# Substitutions in an antibody Fv against a (2Fe-2S)-binding protein

The target is a (2Fe-2S)-binding protein from Sphingomonadales.

Target sequence: MTHQSTIESFVAERRLRPICDACVGDYLGLRPEQVAAAANRMARQHALRRFEGRCSGCCTTRIVVEAPLP

Starting Fv, with each chain numbered sequentially: VH: QVQLVQSGAEVKKPGASVKVSCKASGYNFIFHRIHWVRQAPGQGLEWMGWINPYNGKTNYTQMFQGRVTMTRDTSISTAYMEVSRLRSDDTAVYYCARQSPYSNDPNGFDVWGKGTTVTVSS VL: QSALTQPPSASGSPGQSVTISCTGTSSDVGGGFGFSWYQQHPGKAPKLMIYEDSKRPSGVPDRFSGSKSGNTASLTVSGLQAEDEADYYCSSFGSNYTVVFGGGTKLTVL

Folding the sequences together gives this model.
Amino acid sequence: MTHQSTIESFVAERRLRPICDACVGDYLGLRPEQVAAAANRMARQHALRRFEGRCSGCCTTRIVVEAPLP
Amino acid sequence: QVQLVQSGAEVKKPGASVKVSCKASGYNFIFHRIHWVRQAPGQGLEWMGWINPYNGKTNYTQMFQGRVTMTRDTSISTAYMEVSRLRSDDTAVYYCARQSPYSNDPNGFDVWGKGTTVTVSS
Amino acid sequence: QSALTQPPSASGSPGQSVTISCTGTSSDVGGGFGFSWYQQHPGKAPKLMIYEDSKRPSGVPDRFSGSKSGNTASLTVSGLQAEDEADYYCSSFGSNYTVVFGGGTKLTVL
Repeated sequence: MTHQSTIESFVAERRLRPICDACVGDYLGLRPEQVAAAANRMARQHALRRFEGRCSGCCTTRIVVEAPLP
Repeated sequence: QVQLVQSGAEVKKPGASVKVSCKASGYNFIFHRIHWVRQAPGQGLEWMGWINPYNGKTNYTQMFQGRVTMTRDTSISTAYMEVSRLRSDDTAVYYCARQSPYSNDPNGFDVWGKGTTVTVSS
Repeated sequence: QSALTQPPSASGSPGQSVTISCTGTSSDVGGGFGFSWYQQHPGKAPKLMIYEDSKRPSGVPDRFSGSKSGNTASLTVSGLQAEDEADYYCSSFGSNYTVVFGGGTKLTVL
């Protein structure tokens, strides 16, 4: 199981609620840089959206990820 | 349908242990924390702790530290809560609840089990 | 141990509005998240009625509304109906990273 596929599934389960790399990492037991590397690859592939916004995990404005719109 | 199905009522003597199960269905079990909440007869809700089913990490309230163990079996989408060294004041209904995926708040529980009555009597 | 303060009871007649208050200390709400509200009928599990101070889950009628000012949350039930007779609990997330419940309010419909 790759980190990328796990992150994609986790983000998809949160619907349209953006979450930052640190909060993804906290849940999945990954370092923020591991999440960032996977999230950047997925954003380039249009597998998720990556933007500055309010994190649904910590309520702080950060670079967040969200599942693509349907 | 998203649901949490709990094990049946238990009668225990002081000093024994009890283990309550909570089987999840209709969603991806490993990506949502499960909280345990108890309610003594005629009293309010008391938060006991949560488990992260992905990695088994737990967080217990101080009152239950050392007496409670929360575990899970991801192959059957089931969470467990065990209380040891039972006392009569542990008599309560024990609920499991899912931390909502629709809320930013860790205190928003959108799906609850029906509760498991545990009676501790001598 | 409950740390949020609610009145032990509240009442109203059918069609009226009732507001239930919920007040915490700074530590009770120090996690920086919002308040949630739960309804519990006798013998039943709690049901989430309000989350993030004022949001309603799908299926909760809009006559249930929530608000917050400082460390005090309010639940207002308008157009009171007999089935609204229940216990109501507020909840917050404390600075010690624990979920905190209020002591509960028994709402009676006269």

All structures and binding outcomes here come from computation, and none has been measured.

## Candidate 1: VH Arg33 to Ile and Asn52 to Thr; VL Phe33 to Trp

By the model, this candidate is far less likely to bind than the starting design, which is the first incumbent. Originally, VH Arg33 and Asn52 both lie against target Tyr27, with Asn52 hydrogen bonding to its side chain and backbone, while VL Phe33 rests on target Cys59. The candidate has no reliable bound structure, so its new contacts are unknown.

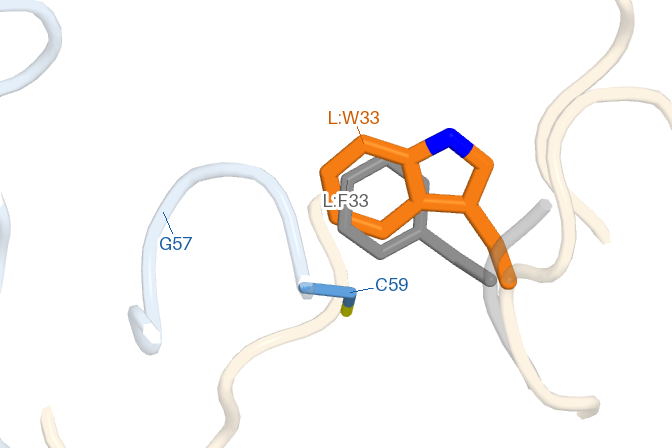
VL Phe33 to Trp is overlaid on the earlier pose, with the old side chain gray, the new one orange, and target Gly57 and Cys59 blue. Throughout, dashed lines are the polar contacts of just the one model drawn; the text goes by what most predictions agree on, which may be fewer bonds.

## Candidate 2: VH Phe31 to Trp, Arg33 to Trp, Asn52 to His and Ser103 to Glu

The predicted effect is strongly negative. In the incumbent, VH Phe31 nestles among target Thr6, Ser9, Phe10, Glu13 and Leu28, and VH Ser103 grazes target Arg17. Three larger rings may overcrowd the region around target Tyr27, although the model cannot place them with confidence.

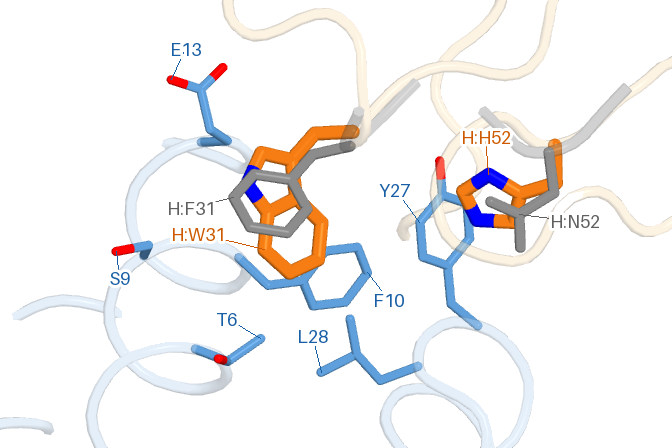
VH Phe31 to Trp and Asn52 to His are overlaid on the earlier pose near target Phe10 and Tyr27.

## Candidate 3: VH Asn28 to Arg, Phe31 to Ile and Arg33 to Lys

Binding becomes much less likely in the model. VH Asn28 sits against target Glu13, so arginine could in principle offer a complementary charge. However, the candidate also gives up the ring of VH Phe31 and the flat guanidinium group of VH Arg33. No dependable pose emerges to suggest which matters.

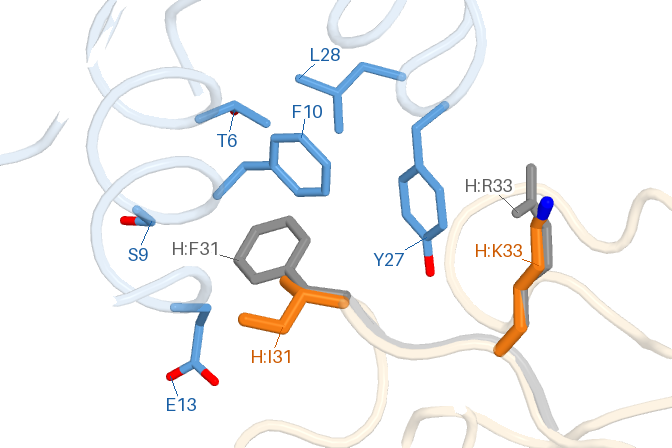
VH Phe31 to Ile and Arg33 to Lys are superimposed on the earlier pose beside target Phe10, Glu13 and Tyr27.

## Candidate 4: VH Arg33 to Trp and Asn104 to Val; VL Phe33 to Leu

This combination has a large negative predicted effect. VH Asn104 hydrogen bonds to target Arg17 and touches Ser56, and a valine side chain cannot form such a bond. The other substitutions replace the partners of target Tyr27 and Cys59, and the resulting complex is too uncertain to interpret.

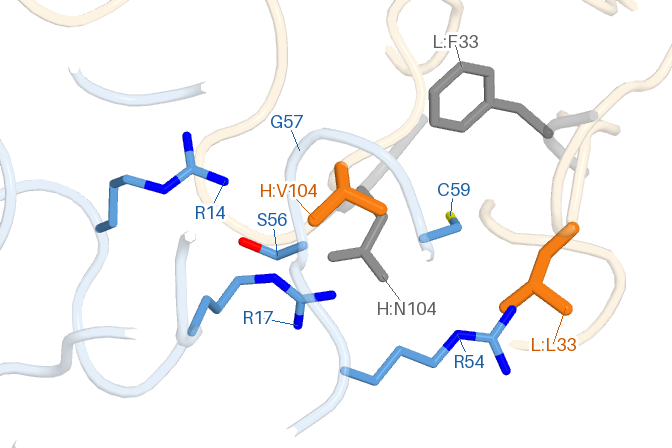
VH Asn104 to Val and VL Phe33 to Leu are overlaid on the earlier pose near target Arg17, Ser56 and Cys59.

## Candidate 5: VH Ile30 to Met, His32 to Tyr, Asn52 to Val and Tyr54 to Met

The model finds this candidate far less likely to bind. All four original residues contact target Tyr27, and VH His32 also hydrogen bonds to target Glu13. Changing so many neighbours of one tyrosine may dismantle its pocket, but there is no trustworthy pose to confirm this.

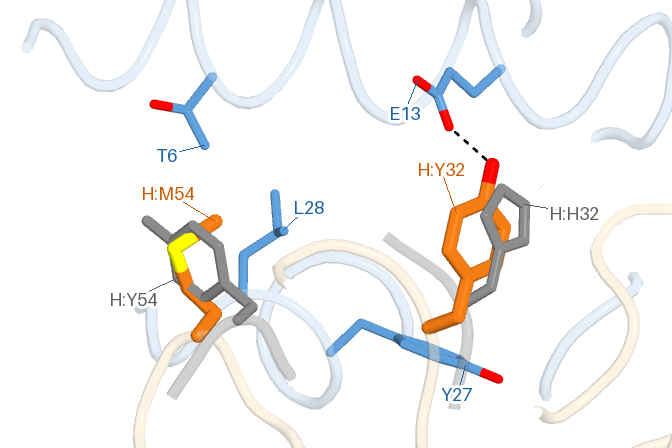
VH Tyr54 to Met and His32 to Tyr appear with target Thr6, Glu13, Tyr27 and Leu28.

## Candidate 6: VH Asn104 to Pro

The predicted effect is negative. Proline lacks the amide that asparagine presents to target Arg17 and Ser56, and it restricts the backbone of CDR-H3, the third VH binding loop. Either could explain the result, since the new geometry is uncertain.

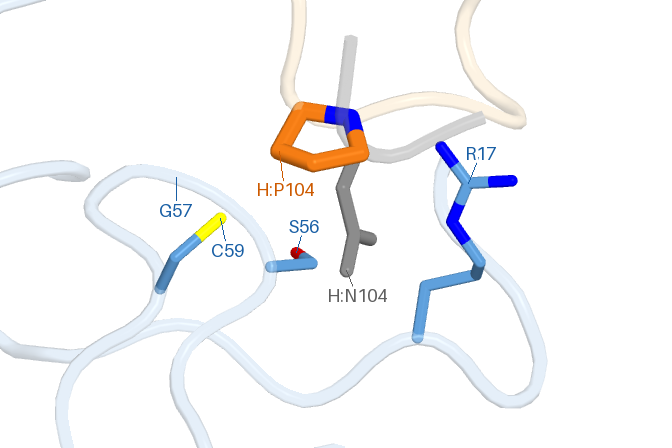
VH Asn104 to Pro is shown beside target Arg17 and Ser56.

## Candidate 7: VH Ile30 to Leu, Phe31 to Val, Tyr54 to Met and Asn104 to Trp

The modelled likelihood of binding falls sharply. The aromatic rings at VH 31 and 54, which both cover target Thr6 and Leu28, disappear together, while a bulky ring replaces the amide near target Arg17. Lost packing is a plausible cause, though the model settles on no convincing arrangement.

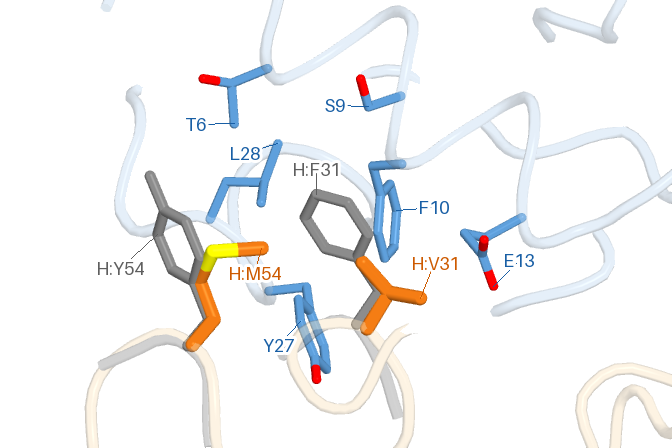
VH Phe31 to Val and Tyr54 to Met are superimposed on the earlier pose near target Thr6, Phe10 and Leu28.

## Candidate 8: VH Pro101 to Trp

This candidate is more likely to bind, by the model. Proline only skims target Glu13, Arg14 and Arg17, whereas tryptophan packs against Arg14. A broad indole ring suits arginine's long chain and flat, charged tip, and removing proline may also let the loop adjust. VH Trp101 is carried forward in the new incumbent.

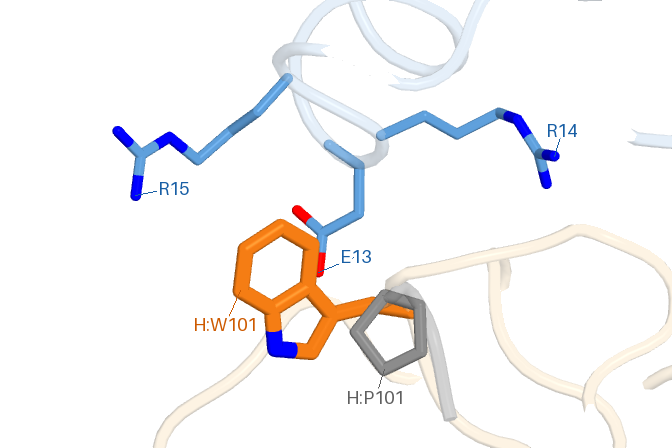
VH Pro101 to Trp appears with target Glu13, Arg14 and Arg15.

## Candidate 9: VH Phe31 to Tyr, Tyr102 to Glu and Asp105 to Gln

Together these have a negative predicted effect. VH Tyr31 keeps most of the phenylalanine's packing but loses target Thr6. VH Glu102, despite its complementary charge, only brushes target Arg17 and lacks the backbone hydrogen bond that Tyr102 makes there. VH 105 stays at the fringe of target Ser56 and Cys59.

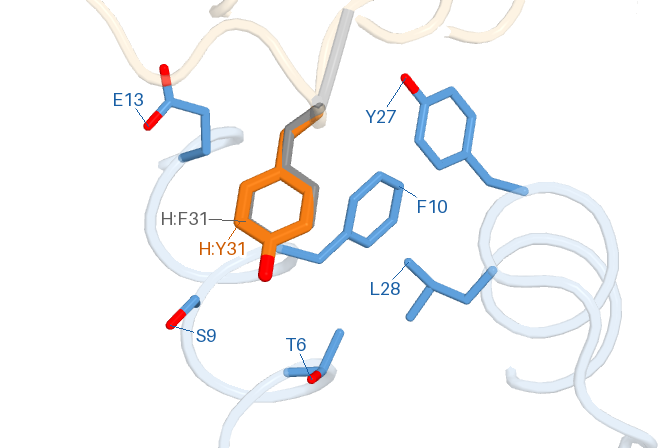
VH Phe31 to Tyr is shown among target Thr6, Ser9, Phe10 and Glu13.

## Candidate 10: VH Ile30 to Tyr, Asn52 to Ile and Asn104 to Phe

According to the model, binding is far less likely. Isoleucine cannot reproduce the side-chain hydrogen bonds from VH Asn52 to target Tyr27. VH Ile30 bonds to that tyrosine through its backbone, and VH Asn104 is only marginally engaged in this incumbent. Without a credible pose, the effect of their larger replacements remains unclear.

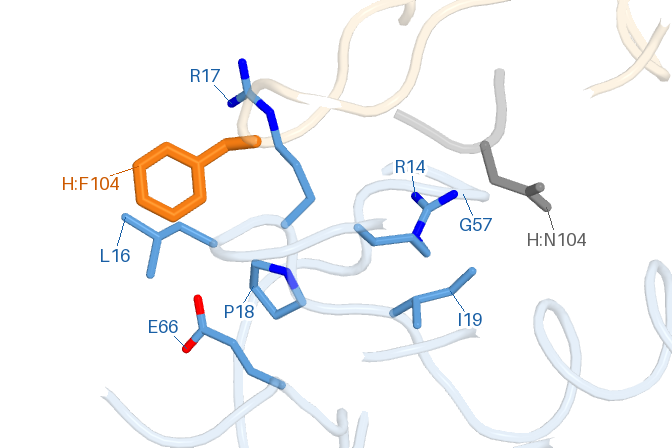
VH Asn104 to Phe is overlaid on the earlier pose near target Arg14, Arg17 and Gly57.

## Candidate 11: VL Lys55 to Ser

The predicted effect is about neutral. Serine removes a positive charge close to target Arg17 but makes no lasting contact itself, while VH Asn28 gains packing against target Glu13. The apparent repulsion therefore seems to cost little, and the incumbent keeps its lysine.

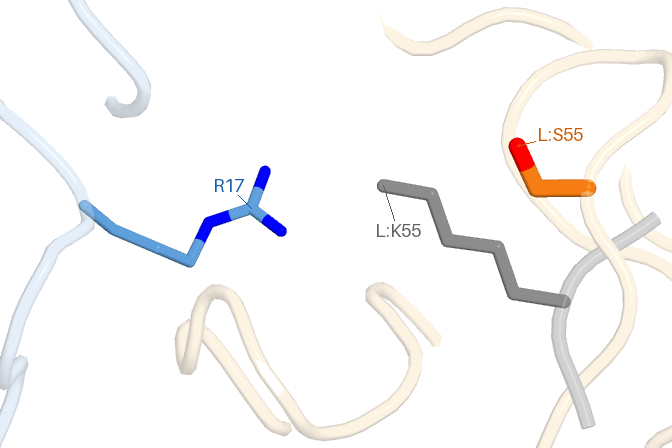
VL Lys55 to Ser appears beside target Arg17.

## Candidate 12: VH Tyr54 to Asp

This single substitution makes binding far less likely in the model. The tyrosine ring covers target Thr6 and Leu28, and with aspartate no reliable complex is found. A short, charged side chain is probably a poor match for this largely nonpolar patch.

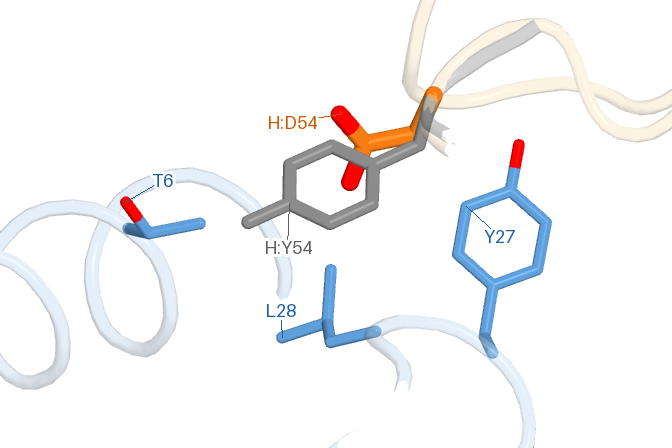
VH Tyr54 to Asp is superimposed on the earlier pose beside target Thr6, Tyr27 and Leu28.

## Candidate 13: VH Asn28 to Thr, Tyr102 to Thr and Asp105 to Leu; VL Glu52 to Ile

The model rates this candidate less likely to bind. VH Thr28 gains a hydrogen bond to target Glu13, but target Arg17 loses both its salt bridge with VL Glu52 and its bond to the VH 102 backbone. VH Leu105 finds no stable partner, and VH Phe31 releases target Thr6 and Leu28. These losses appear to outweigh the gain.

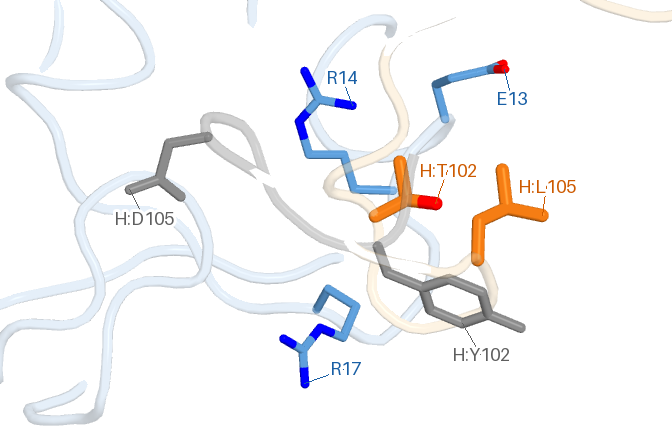
VH Asp105 to Leu and Tyr102 to Thr appear near target Arg14 and Arg17, with the old binder overlaid on the new pose.

## Candidate 14: VH Asn52 to Val

A strongly negative effect is predicted. Valine touches target Leu28 but gives up asparagine's packing and hydrogen bonds with Tyr27. Nearby, VH Ile30 loses its bond to target Tyr27, VH His32 its bond to Glu13, and VH Phe31 its contact with Thr6, although VH Asn28 gains a bond to Glu13. The amide thus appears to anchor this region, which may partly explain candidates 1, 2, 5 and 10.

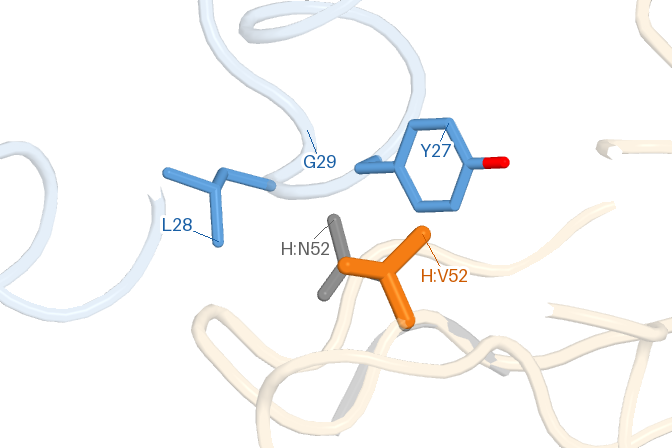
VH Asn52 to Val appears near target Tyr27 and Leu28, with the old binder overlaid on the new pose.

## Candidate 15: VH Ser100 to Asp and Trp101 to Pro; VL Phe33 to Tyr

Binding is less likely, by the model. Restoring proline removes the packing against target Arg14. VH 100 has no steady contact before or after, and VL Tyr33 still rests on target Cys59. Given candidate 8, losing tryptophan is the likeliest cause.

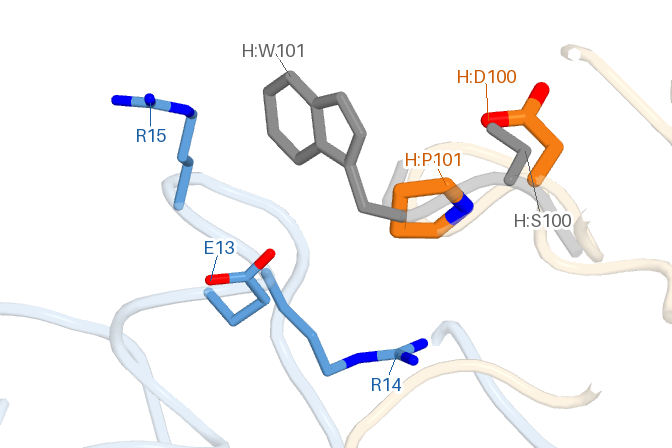
VH Trp101 to Pro and Ser100 to Asp are shown with target Glu13, Arg14 and Arg15.

## Candidate 16: VH Tyr54 to Phe and Asn55 to Arg; VL Phe33 to His

The predicted effect is positive. VH Phe54 preserves the packing against target Thr6 and Leu28, suggesting that the hydroxyl is dispensable. Where VH Asn55 hardly reaches the target, the longer arginine hydrogen bonds to the backbone of target Asp26 and lies against Gly29. VL His33 keeps the contact with target Cys59 and adds a bond to the Gly57 backbone. All three substitutions enter the incumbent, their separate contributions unknown.

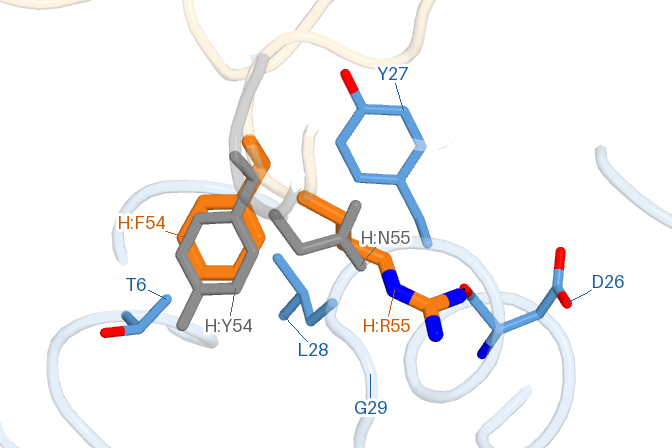
VH Tyr54 to Phe and Asn55 to Arg appear with target Thr6, Asp26, Leu28 and Gly29.

## Candidate 17: VH Asn28 to Thr, Ile30 to Val and His32 to Tyr; VL Tyr97 to Phe

The model judges this candidate far more likely to bind. The substituted residues' own contacts do not explain why. VH Val30 and Tyr32 keep their backbone bonds to target Tyr27, but VH 28 and 32 let go of target Glu13. VL Phe97 exchanges a hydrogen bond to the target Gly57 backbone for packing.

The gains lie elsewhere: VH Trp101 now packs against target Phe10 and Ile19 and forms a backbone-to-backbone hydrogen bond with Arg17. The four substitutions may jointly let CDR-H3 settle more deeply, and all are carried forward.

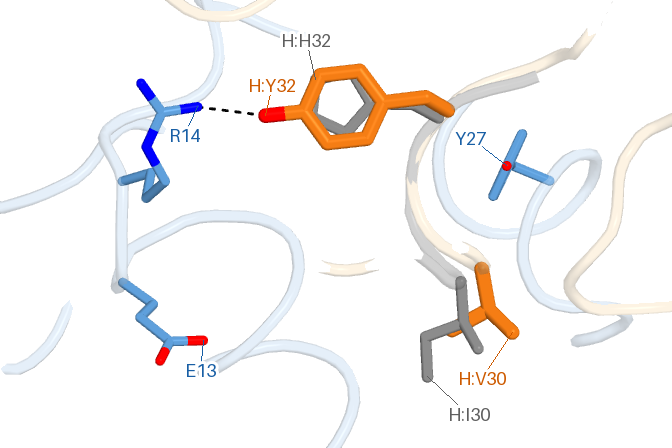
VH His32 to Tyr and Ile30 to Val are shown with target Glu13, Arg14 and Tyr27.

## Candidate 18: VH Arg55 to His and Pro106 to Ala; VL His33 to Phe

The predicted effect is large and negative. VH His55 bonds to the backbone of target Tyr27 instead of Asp26 and leaves Gly29, while VH Ala106 loses a glancing contact with target Arg17. Also gone are the salt bridge from VH Lys57 to target Asp26, the packing of VH Phe54 against Tyr27, and the backbone bond from VH Trp101 to Arg17. Broader packing by VL Phe33 across target Gly57 to Cys59 and a backbone bond from VH Phe31 to target Tyr27 apparently cannot compensate.

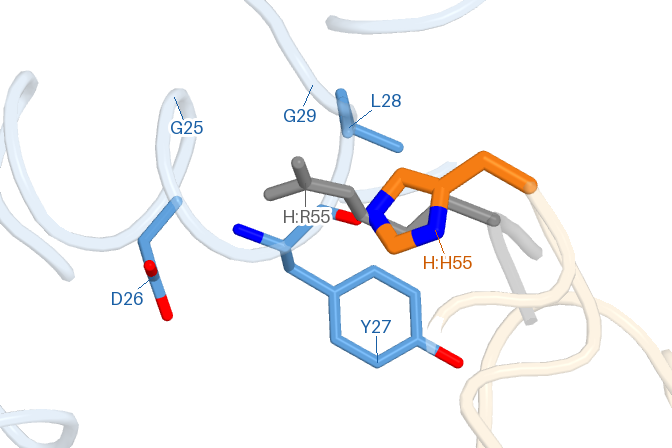
VH Arg55 to His appears beside target Asp26, Tyr27 and Gly29.

## The final design and what the target favors

Candidate 17 is the best overall and is predicted to be far more likely to bind than the starting design. It carries VH Thr28, Val30, Tyr32, Phe54, Arg55 and Trp101, with VL His33 and Phe97.

Final sequence: VH: QVQLVQSGAEVKKPGASVKVSCKASGYTFVFYRIHWVRQAPGQGLEWMGWINPFRGKTNYTQMFQGRVTMTRDTSISTAYMEVSRLRSDDTAVYYCARQSWYSNDPNGFDVWGKGTTVTVSS VL: QSALTQPPSASGSPGQSVTISCTGTSSDVGGGHGFSWYQQHPGKAPKLMIYEDSKRPSGVPDRFSGSKSGNTASLTVSGLQAEDEADYYCSSFGSNFTVVFGGGTKLTVL

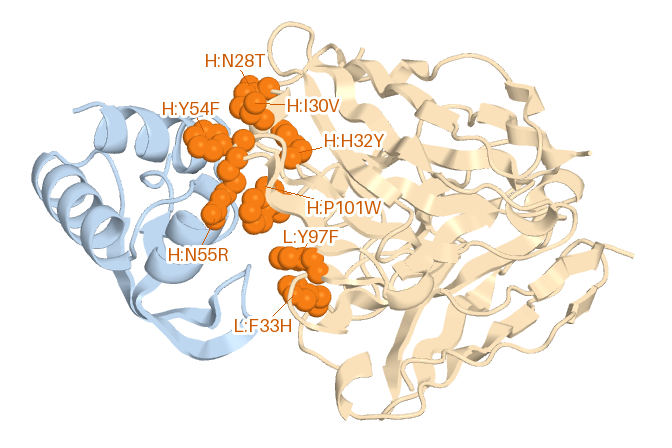
The final complex shows the target in pale blue and the binder in pale orange, with side chains that differ from the start as orange spheres.

The predictions favor a binder that surrounds target Tyr27, using a hydrogen-bonding asparagine at VH 52, arginine at VH 33 and the backbones of VH 30 and 32. Beside it, they favor phenylalanine rings at VH 31, against target Ser9 and Phe10, and at VH 54, against Thr6 and Leu28. Long, basic side chains at VH 55 and 57 reach target Asp26.

In CDR-H3, the model prefers a large aromatic at VH 101, where tryptophan meets target Phe10, Leu16, Ile19 and Tyr27. VH Tyr102 and Ser103 follow the arginine-rich target loop, while acidic VH Asp105 and VL Glu52 pair with target Arg14 and Arg17, respectively. Rings at VL 33 and 97 cover target Cys59 and Gly57.

The clearest things to avoid, by the model, are valine at VH 52, aspartate at VH 54 and proline at VH 101 or 104. Every candidate replacing VH Phe31, Arg33 or Tyr102 also fares worse, but each carries other substitutions, so the case for preserving these three is less direct.